A minibinder for the lichenan-specific phosphotransferase enzyme IIB component

The starting design is a 78-residue minibinder that lays its second and third helices against its target, the lichenan-specific phosphotransferase enzyme IIB component. All structures and outcomes described here are computed predictions, and none comes from an experiment.

Target sequence: MKRIVLACAAGMSTSMVVTRMEKEAAARGLAFQIYAIPEQNLREELQNYGNEVVVVLLGPQVRFKLEENRKLTDSYQLPIAVIDTVAYGTLNGAKVLDQALALIH

Starting design: DPEGDALLEEALERFHEEMRREGRDVDPAEARRLLRRAIRNIREWAREKGRSGRPSIMELFDEYLDVLIMAYDELQAQ

Modelled complex:
Amino acid sequence: MKRIVLACAAGMSTSMVVTRMEKEAAARGLAFQIYAIPEQNLREELQNYGNEVVVVLLGPQVRFKLEENRKLTDSYQLPIAVIDTVAYGTLNGAKVLDQALALIH
Amino acid sequence: DPEGDALLEEALERFHEEMRREGRDVDPAEARRLLRRAIRNIREWAREKGRSGRPSIMELFDEYLDVLIMAYDELQAQ
């Protein structure tokens, strides 16, 4: 199953966004594994599952780590972008899902 | 919706307090619009997960406070 990985700061806020993205994907009939990890764990996650990952979304709170993480995702030929801050802060899972999908194609 | 209104007012108090601590002025109407959306969505999530009640909602809001300040700034820059 294709993976959409959110690399974010630790906390409950990211699980709220993931829950909303999962509901939206299900409503659209899309089959993705959507989940969040601490940003510092991204290297290990890609080592373990990088062949199943299709996109990485970086949480706004760790946006300053974008270029560092882009070097990593480039080595896996994976797109990365910072999650739209307003969508993240208002739990707009549909918008975050749209952002992820646009990066895949 | 008295409960939602009370949560929104508490959220606004915390948002304004943090902005005052940073020495910043806040557009009250824009902050209210942003936080209303956030509180509505947090309440829906908490209800779905069996987490309802004011302290639980405000704990979740506090985790979002820094992101909401960032979102406010982006909206003002537009």

On binder helix 2, Glu44 and Glu48 pair with the target's Arg20 and Lys23, while Trp45 lies against target Met12, Met16 and Thr19. On helix 3, Tyr64 sits between that same stretch of the target and its Tyr88, Gly89 and Leu91. Farther along, binder Ala71, Glu74 and Leu75 cover target Thr85 and Val86. Each design below alters the working design, meaning the best so far, and is compared with it.

1. The changes R37L, A71W and E74Y come together. Arg37 rests on target Thr90 and Ala71 on Thr85 and Val86, while Glu74 forms a salt bridge with target Arg63 and a hydrogen bond with Thr85. The predicted effect is strongly negative, and the binder cannot be placed reliably. Two large rings may crowd the surface around Thr85, though no single change is isolated.

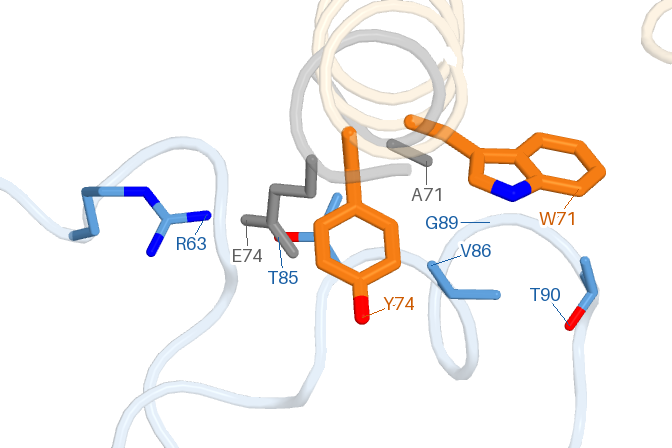
A71W and E74Y near target Arg63, Thr85 and Val86, with old side chains gray, new ones orange and target residues blue. Only one of the repeated predictions is pictured each time, with dashes for its possible hydrogen bonds; the text follows the consensus of the predictions, so the two can differ.

2. E74Y alone replaces the glutamate that engages target Arg63 and Thr85. Its predicted effect is negative. No dependable model of the complex emerges, but tyrosine gives up the charge pairing and adds a ring that may fit this site poorly.

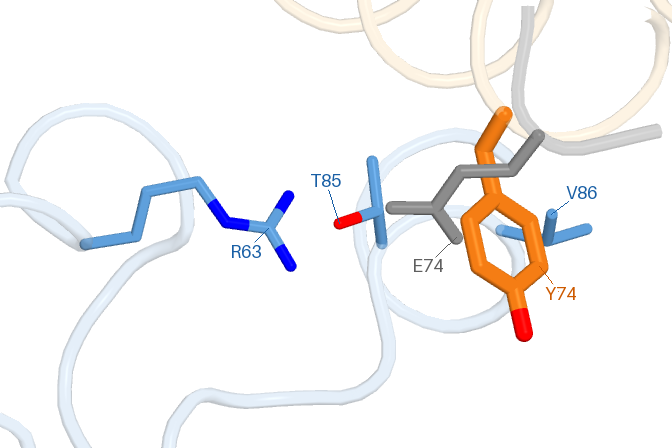
E74Y beside target Arg63, Thr85 and Val86.

3. L75F puts an aromatic ring in place of the leucine touching target Val86. The predicted effect is negative, and the binder's position becomes uncertain. Phenylalanine may be too broad and rigid for this small hydrophobic contact.

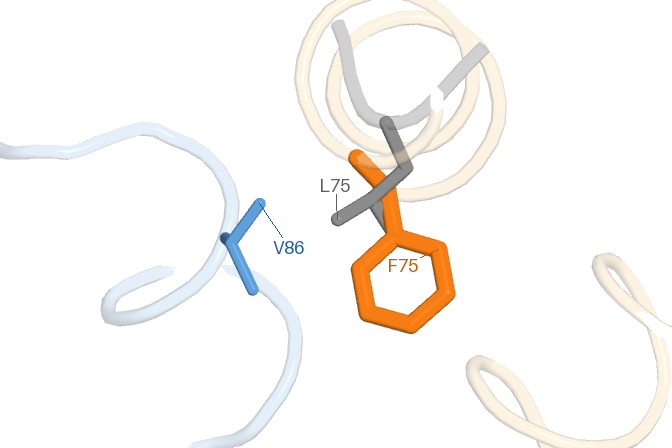
L75F beside target Val86.

4. L68F, E74Q and L75D alter helix 3, where Leu68 meets target Gly89, Glu74 meets Arg63 and Thr85, and Leu75 meets Val86. A large negative effect is predicted, with no trustworthy arrangement to inspect. Added bulk, a lost salt bridge and a charge beside valine are all possible causes.

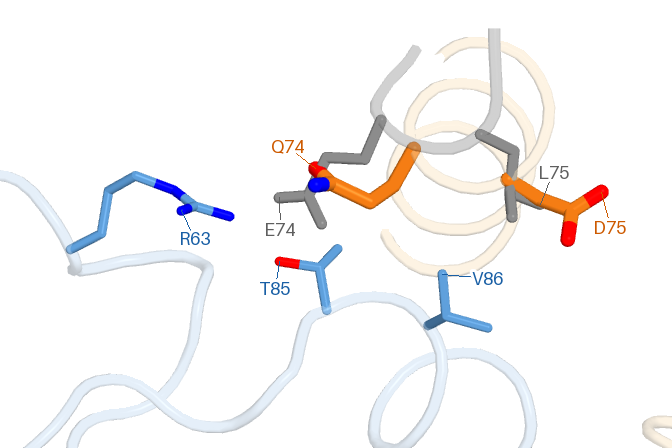
E74Q and L75D with target Arg63, Thr85 and Val86.

5. E44D shortens the acid paired with target Arg20, and E74Y replaces the one paired with target Arg63. The predicted effect is negative, and the way the chains meet is unresolved. Since E74Y is unfavorable alone, this says little about Asp44. The starting sequence remains the working design.

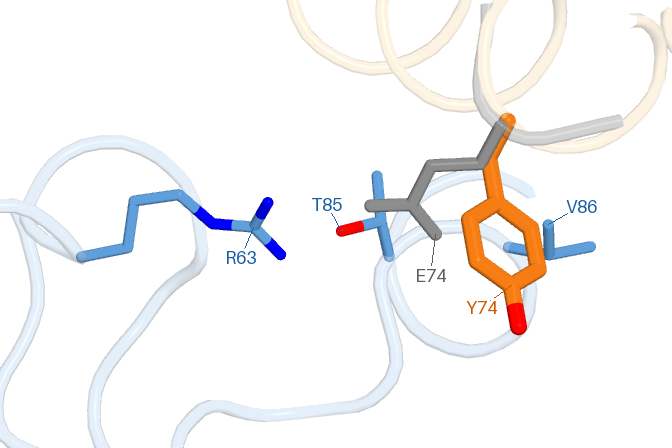
The E74Y change with target Arg63, Thr85 and Val86.

6. Y64Q replaces the tyrosine that hydrogen-bonds to the backbone of target Ser13 and touches Met16, Tyr88, Gly89 and Leu91. The predicted effect is strongly positive, and this becomes the working design. Gln64 hydrogen-bonds to target Ser13 and the backbones of Tyr88 and Gly89 while still touching Met16. Its slim amide, both a donor and an acceptor, probably satisfies polar groups that the ring only covered.

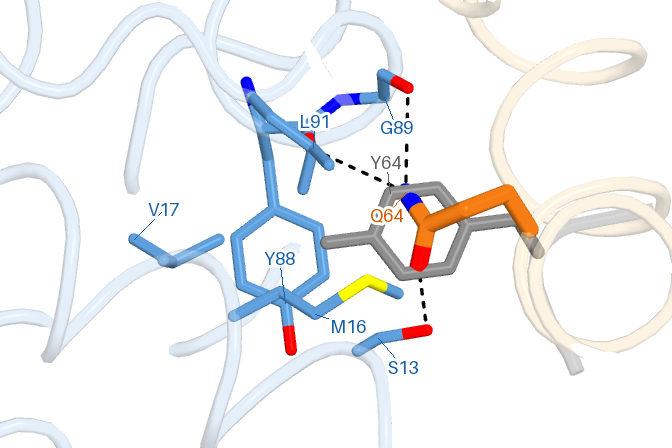
Y64Q among target Ser13, Met16, Tyr88, Gly89 and Leu91.

7. R37M and L60Y change the arginine lying on target Thr90 and the leucine lying on target Met12 and Met16. The predicted effect is neutral, so neither is kept. Both new residues retain the same partners, suggesting that these positions accept more than one shape.

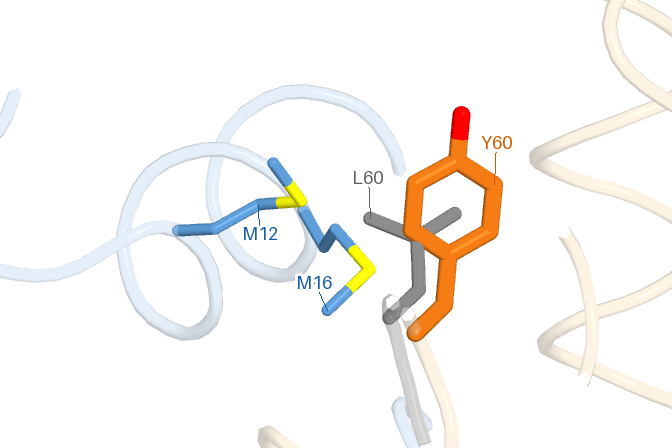
L60Y beside target Met12 and Met16.

8. This design combines E48D, L60M and E74P. Glu48 pairs with target Lys23, Leu60 touches target Met12 and Met16, and Glu74 engages target Arg63 and Thr85. The predicted effect is strongly negative. Asp48 keeps the salt bridge and Met60 reaches both methionines, but Pro74 makes no lasting contact. Proline, which lacks the backbone hydrogen a helix uses, is the likeliest cause.

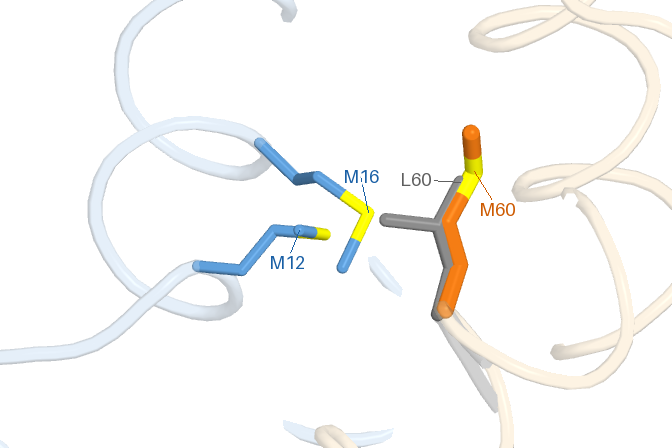
L60M beside target Met12 and Met16.

9. N41I replaces an asparagine that hydrogen-bonds to target Arg20 and the Thr90 backbone, while M70S shortens a methionine lying on target Pro60 and Gln61. Together they have a negative predicted effect. Ile41 touches target Arg20 and Leu91 without those hydrogen bonds, Ser70 only grazes target Thr85, and binder Gln64 loses some packing. The missing polar bonds may matter, although the two changes are not separated.

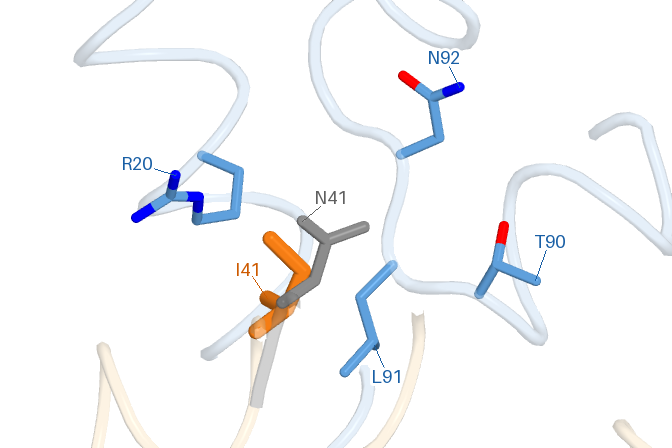
N41I among target Arg20, Thr90, Leu91 and Asn92.

10. L75I exchanges the leucine against target Val86 for its isomer. The prediction is essentially unchanged, and Leu75 stays. Isoleucine makes the same contact, so an aliphatic side chain of this size appears sufficient.

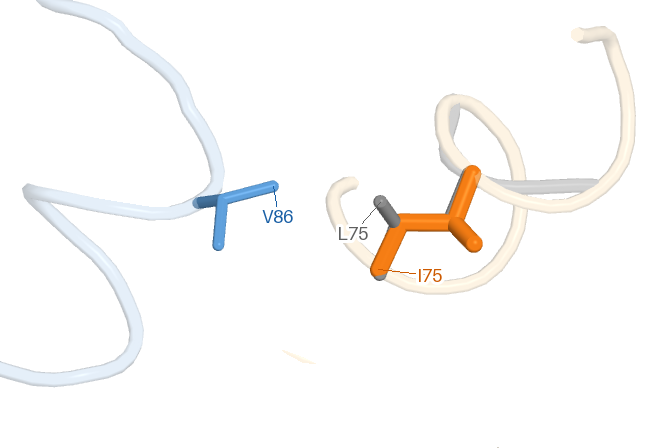
L75I beside target Val86.

11. L68Q and E74N introduce amides where Leu68 touches target Gly89 and Glu74 engages target Arg63 and Thr85. The predicted effect is large and negative. Gln68 adds a hydrogen bond to the Gly89 backbone, but Asn74 merely brushes target Thr85 and Val86, and binder Gln64 loses its bond to target Ser13. The new bond apparently cannot offset these losses.

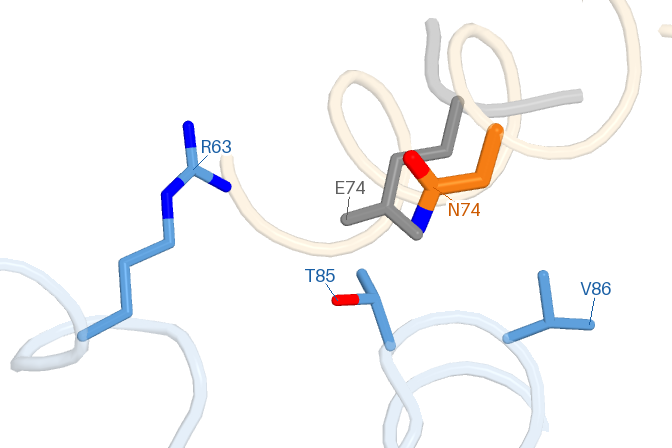
E74N with target Arg63, Thr85 and Val86.

12. L34Y, E44R and E48I alter helix 2. Leu34 lies just within reach of target Val86 and Thr90, Glu44 pairs with target Arg20 and Lys23, and Glu48 pairs with Lys23. A strongly negative effect is predicted. Tyr34 finds no stable partner, Ile48 touches target Thr19, and Arg44 brings a positive charge close to Arg20. Trading salt bridges for repulsion probably accounts for much of the loss.

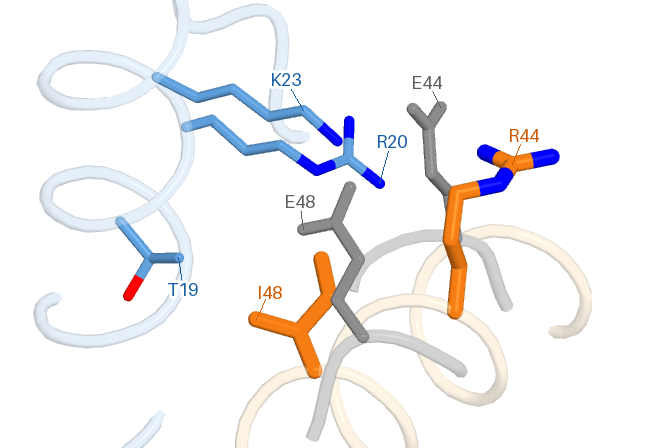
E44R and E48I with target Thr19, Arg20 and Lys23.

13. W45H and E63A both reduce side-chain size. Trp45 touches target Met12 and Met16 and hydrogen-bonds to Thr19, while binder Glu63 touches Met12 and bonds through its backbone to target Ser13. The predicted effect is positive, and both changes join the working design. His45 lies on Met16 and Thr19, and Ala63 keeps the glutamate's contacts. Binder Glu59 now reaches Met12, and Gln64 reaches target Leu91. Less bulk and charge near the methionines may let the helices settle better, but neither change can be credited alone.

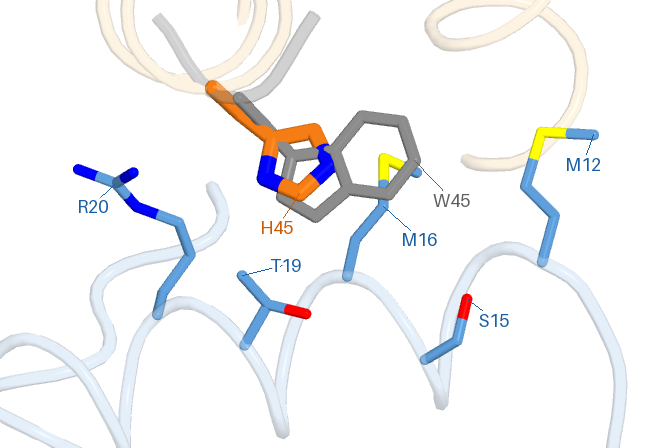
W45H with target Met12, Met16, Thr19 and Arg20.

14. H45Y enlarges the ring on target Met16 and Thr19, and E74V replaces the glutamate engaging target Arg63 and Thr85. The predicted effect is neutral, and the working design stands. Tyr45 touches target Arg20 as well, while Val74 keeps only the packing against Thr85. Either the salt bridge is dispensable here or the tyrosine compensates for its loss.

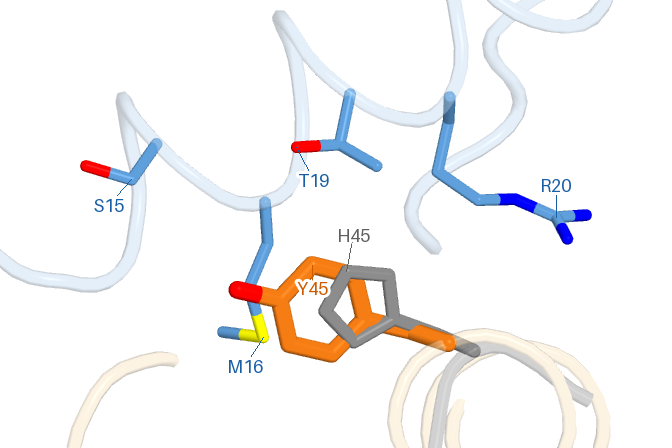
H45Y with target Ser15, Met16, Thr19 and Arg20.

15. A71Y replaces the alanine facing target Thr85 and Val86. Its predicted effect is strongly negative. Tyr71 touches the same residues, but binder Leu75 loses contact with Val86. The ring probably props the helix away from a surface that a methyl group lets it approach closely.

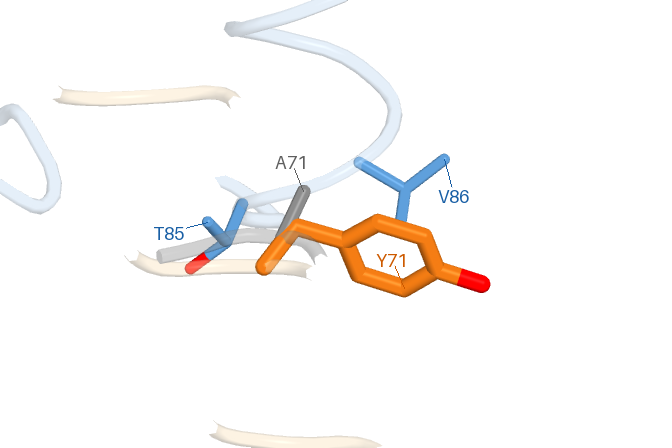
A71Y beside target Thr85 and Val86.

16. M70H changes the methionine resting on target Pro60 and Gln61. Little or no effect is predicted, and Met70 is retained. His70 only skims target Thr85, while binder Leu68 gains contact with target Thr90. The methionine's packing thus seems dispensable, which points toward N41I as the costlier change in design 9.

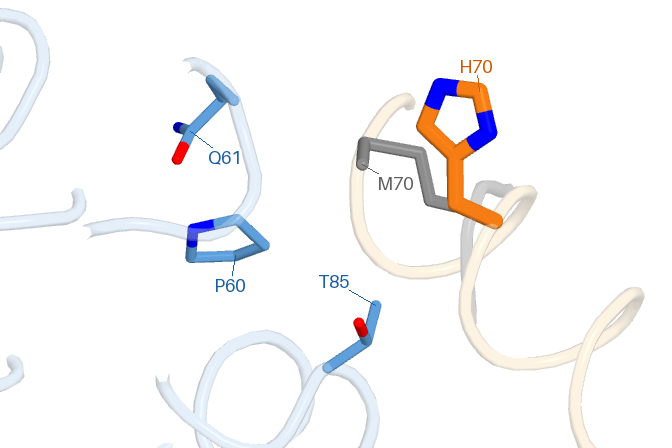
M70H with target Pro60, Gln61 and Thr85.

17. E30G, G53S and L60M are made together. Glu30 in helix 2 and Gly53 in a loop have no persistent target partners, whereas Leu60 touches target Met12 and Met16. The predicted effect is positive, and all three enter the working design. Gly30 and Ser53 also lack partners, Met60 rests on Met16 alone, and binder Ile42 gains contact with target Leu91. These contacts do not clearly explain the gain.

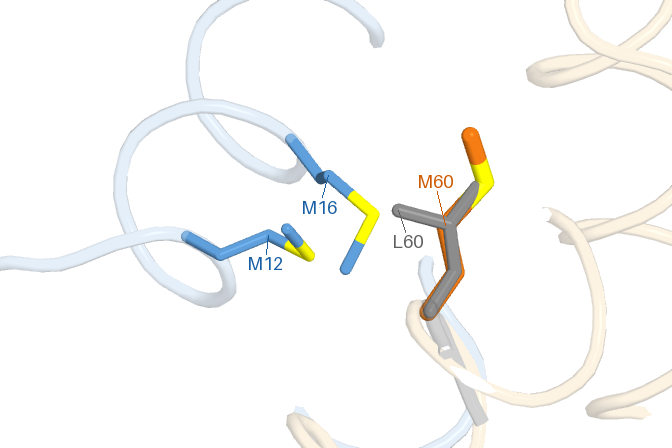
L60M with target Met12 and Met16.

18. A63L, Q64H and L75M alter helix 3. Ala63 meets target Met12 and Ser13, Gln64 hydrogen-bonds to target Ser13, Tyr88 and Gly89, and Leu75 touches target Val86. The predicted effect is strongly negative, so none is kept. Leu63 loses the backbone bond to Ser13, His64 loses the bond to Tyr88 while keeping the other two, and Met75 still touches Val86. Bulkier residues near Ser13 may disturb the hydrogen-bond geometry, though the changes are not tested separately.

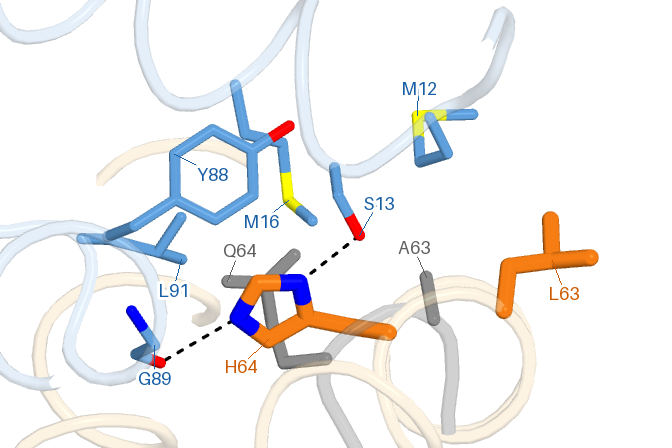
Q64H and A63L among target Met12, Ser13, Met16, Tyr88 and Gly89.

The best design overall is design 17, which carries E30G, W45H, G53S, L60M, E63A and Y64Q. Their combined predicted effect relative to the start is strongly positive, and the interface is modelled with confidence.

Final design: DPEGDALLEEALERFHEEMRREGRDVDPAGARRLLRRAIRNIREHAREKGRSSRPSIMEMFDAQLDVLIMAYDELQAQ

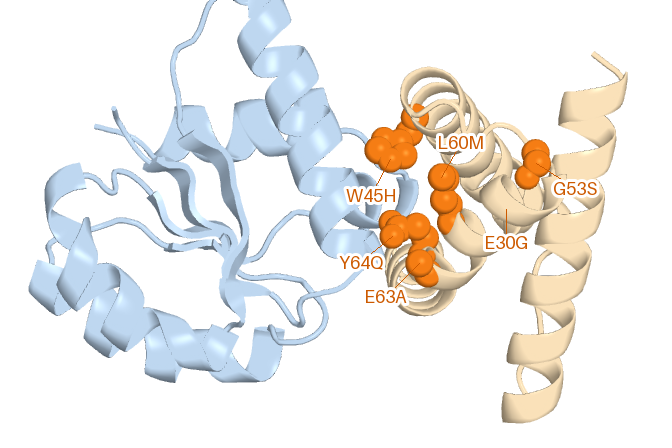
The whole final complex, with the target pale blue, the binder pale orange and side chains that differ from the start as orange spheres.

Against this target, the predictions most clearly favor glutamine at binder position 64, where it links target Ser13 to the backbones of Tyr88 and Gly89. They also favor a small residue at position 71 and leucine or isoleucine at 75, facing target Thr85 and Val86. Near the target's Met12 and Met16, histidine at binder position 45 and alanine at 63 are favored as a pair.

Evidence from combined changes supports acids at binder positions 44 and 48, opposite target Arg20 and Lys23, and a hydrogen-bonding asparagine at 41. Glutamate suits position 74, beside target Arg63, although valine is tolerated there alongside binder Tyr45. Binder positions 37, 60 and 70 appear more permissive.

The predictions disfavor the aromatic rings tried at binder positions 64, 71, 74 and 75. Less directly, they argue against a positive charge at 44, proline within helix 3, and changes that disturb the hydrogen bonds around Gln64.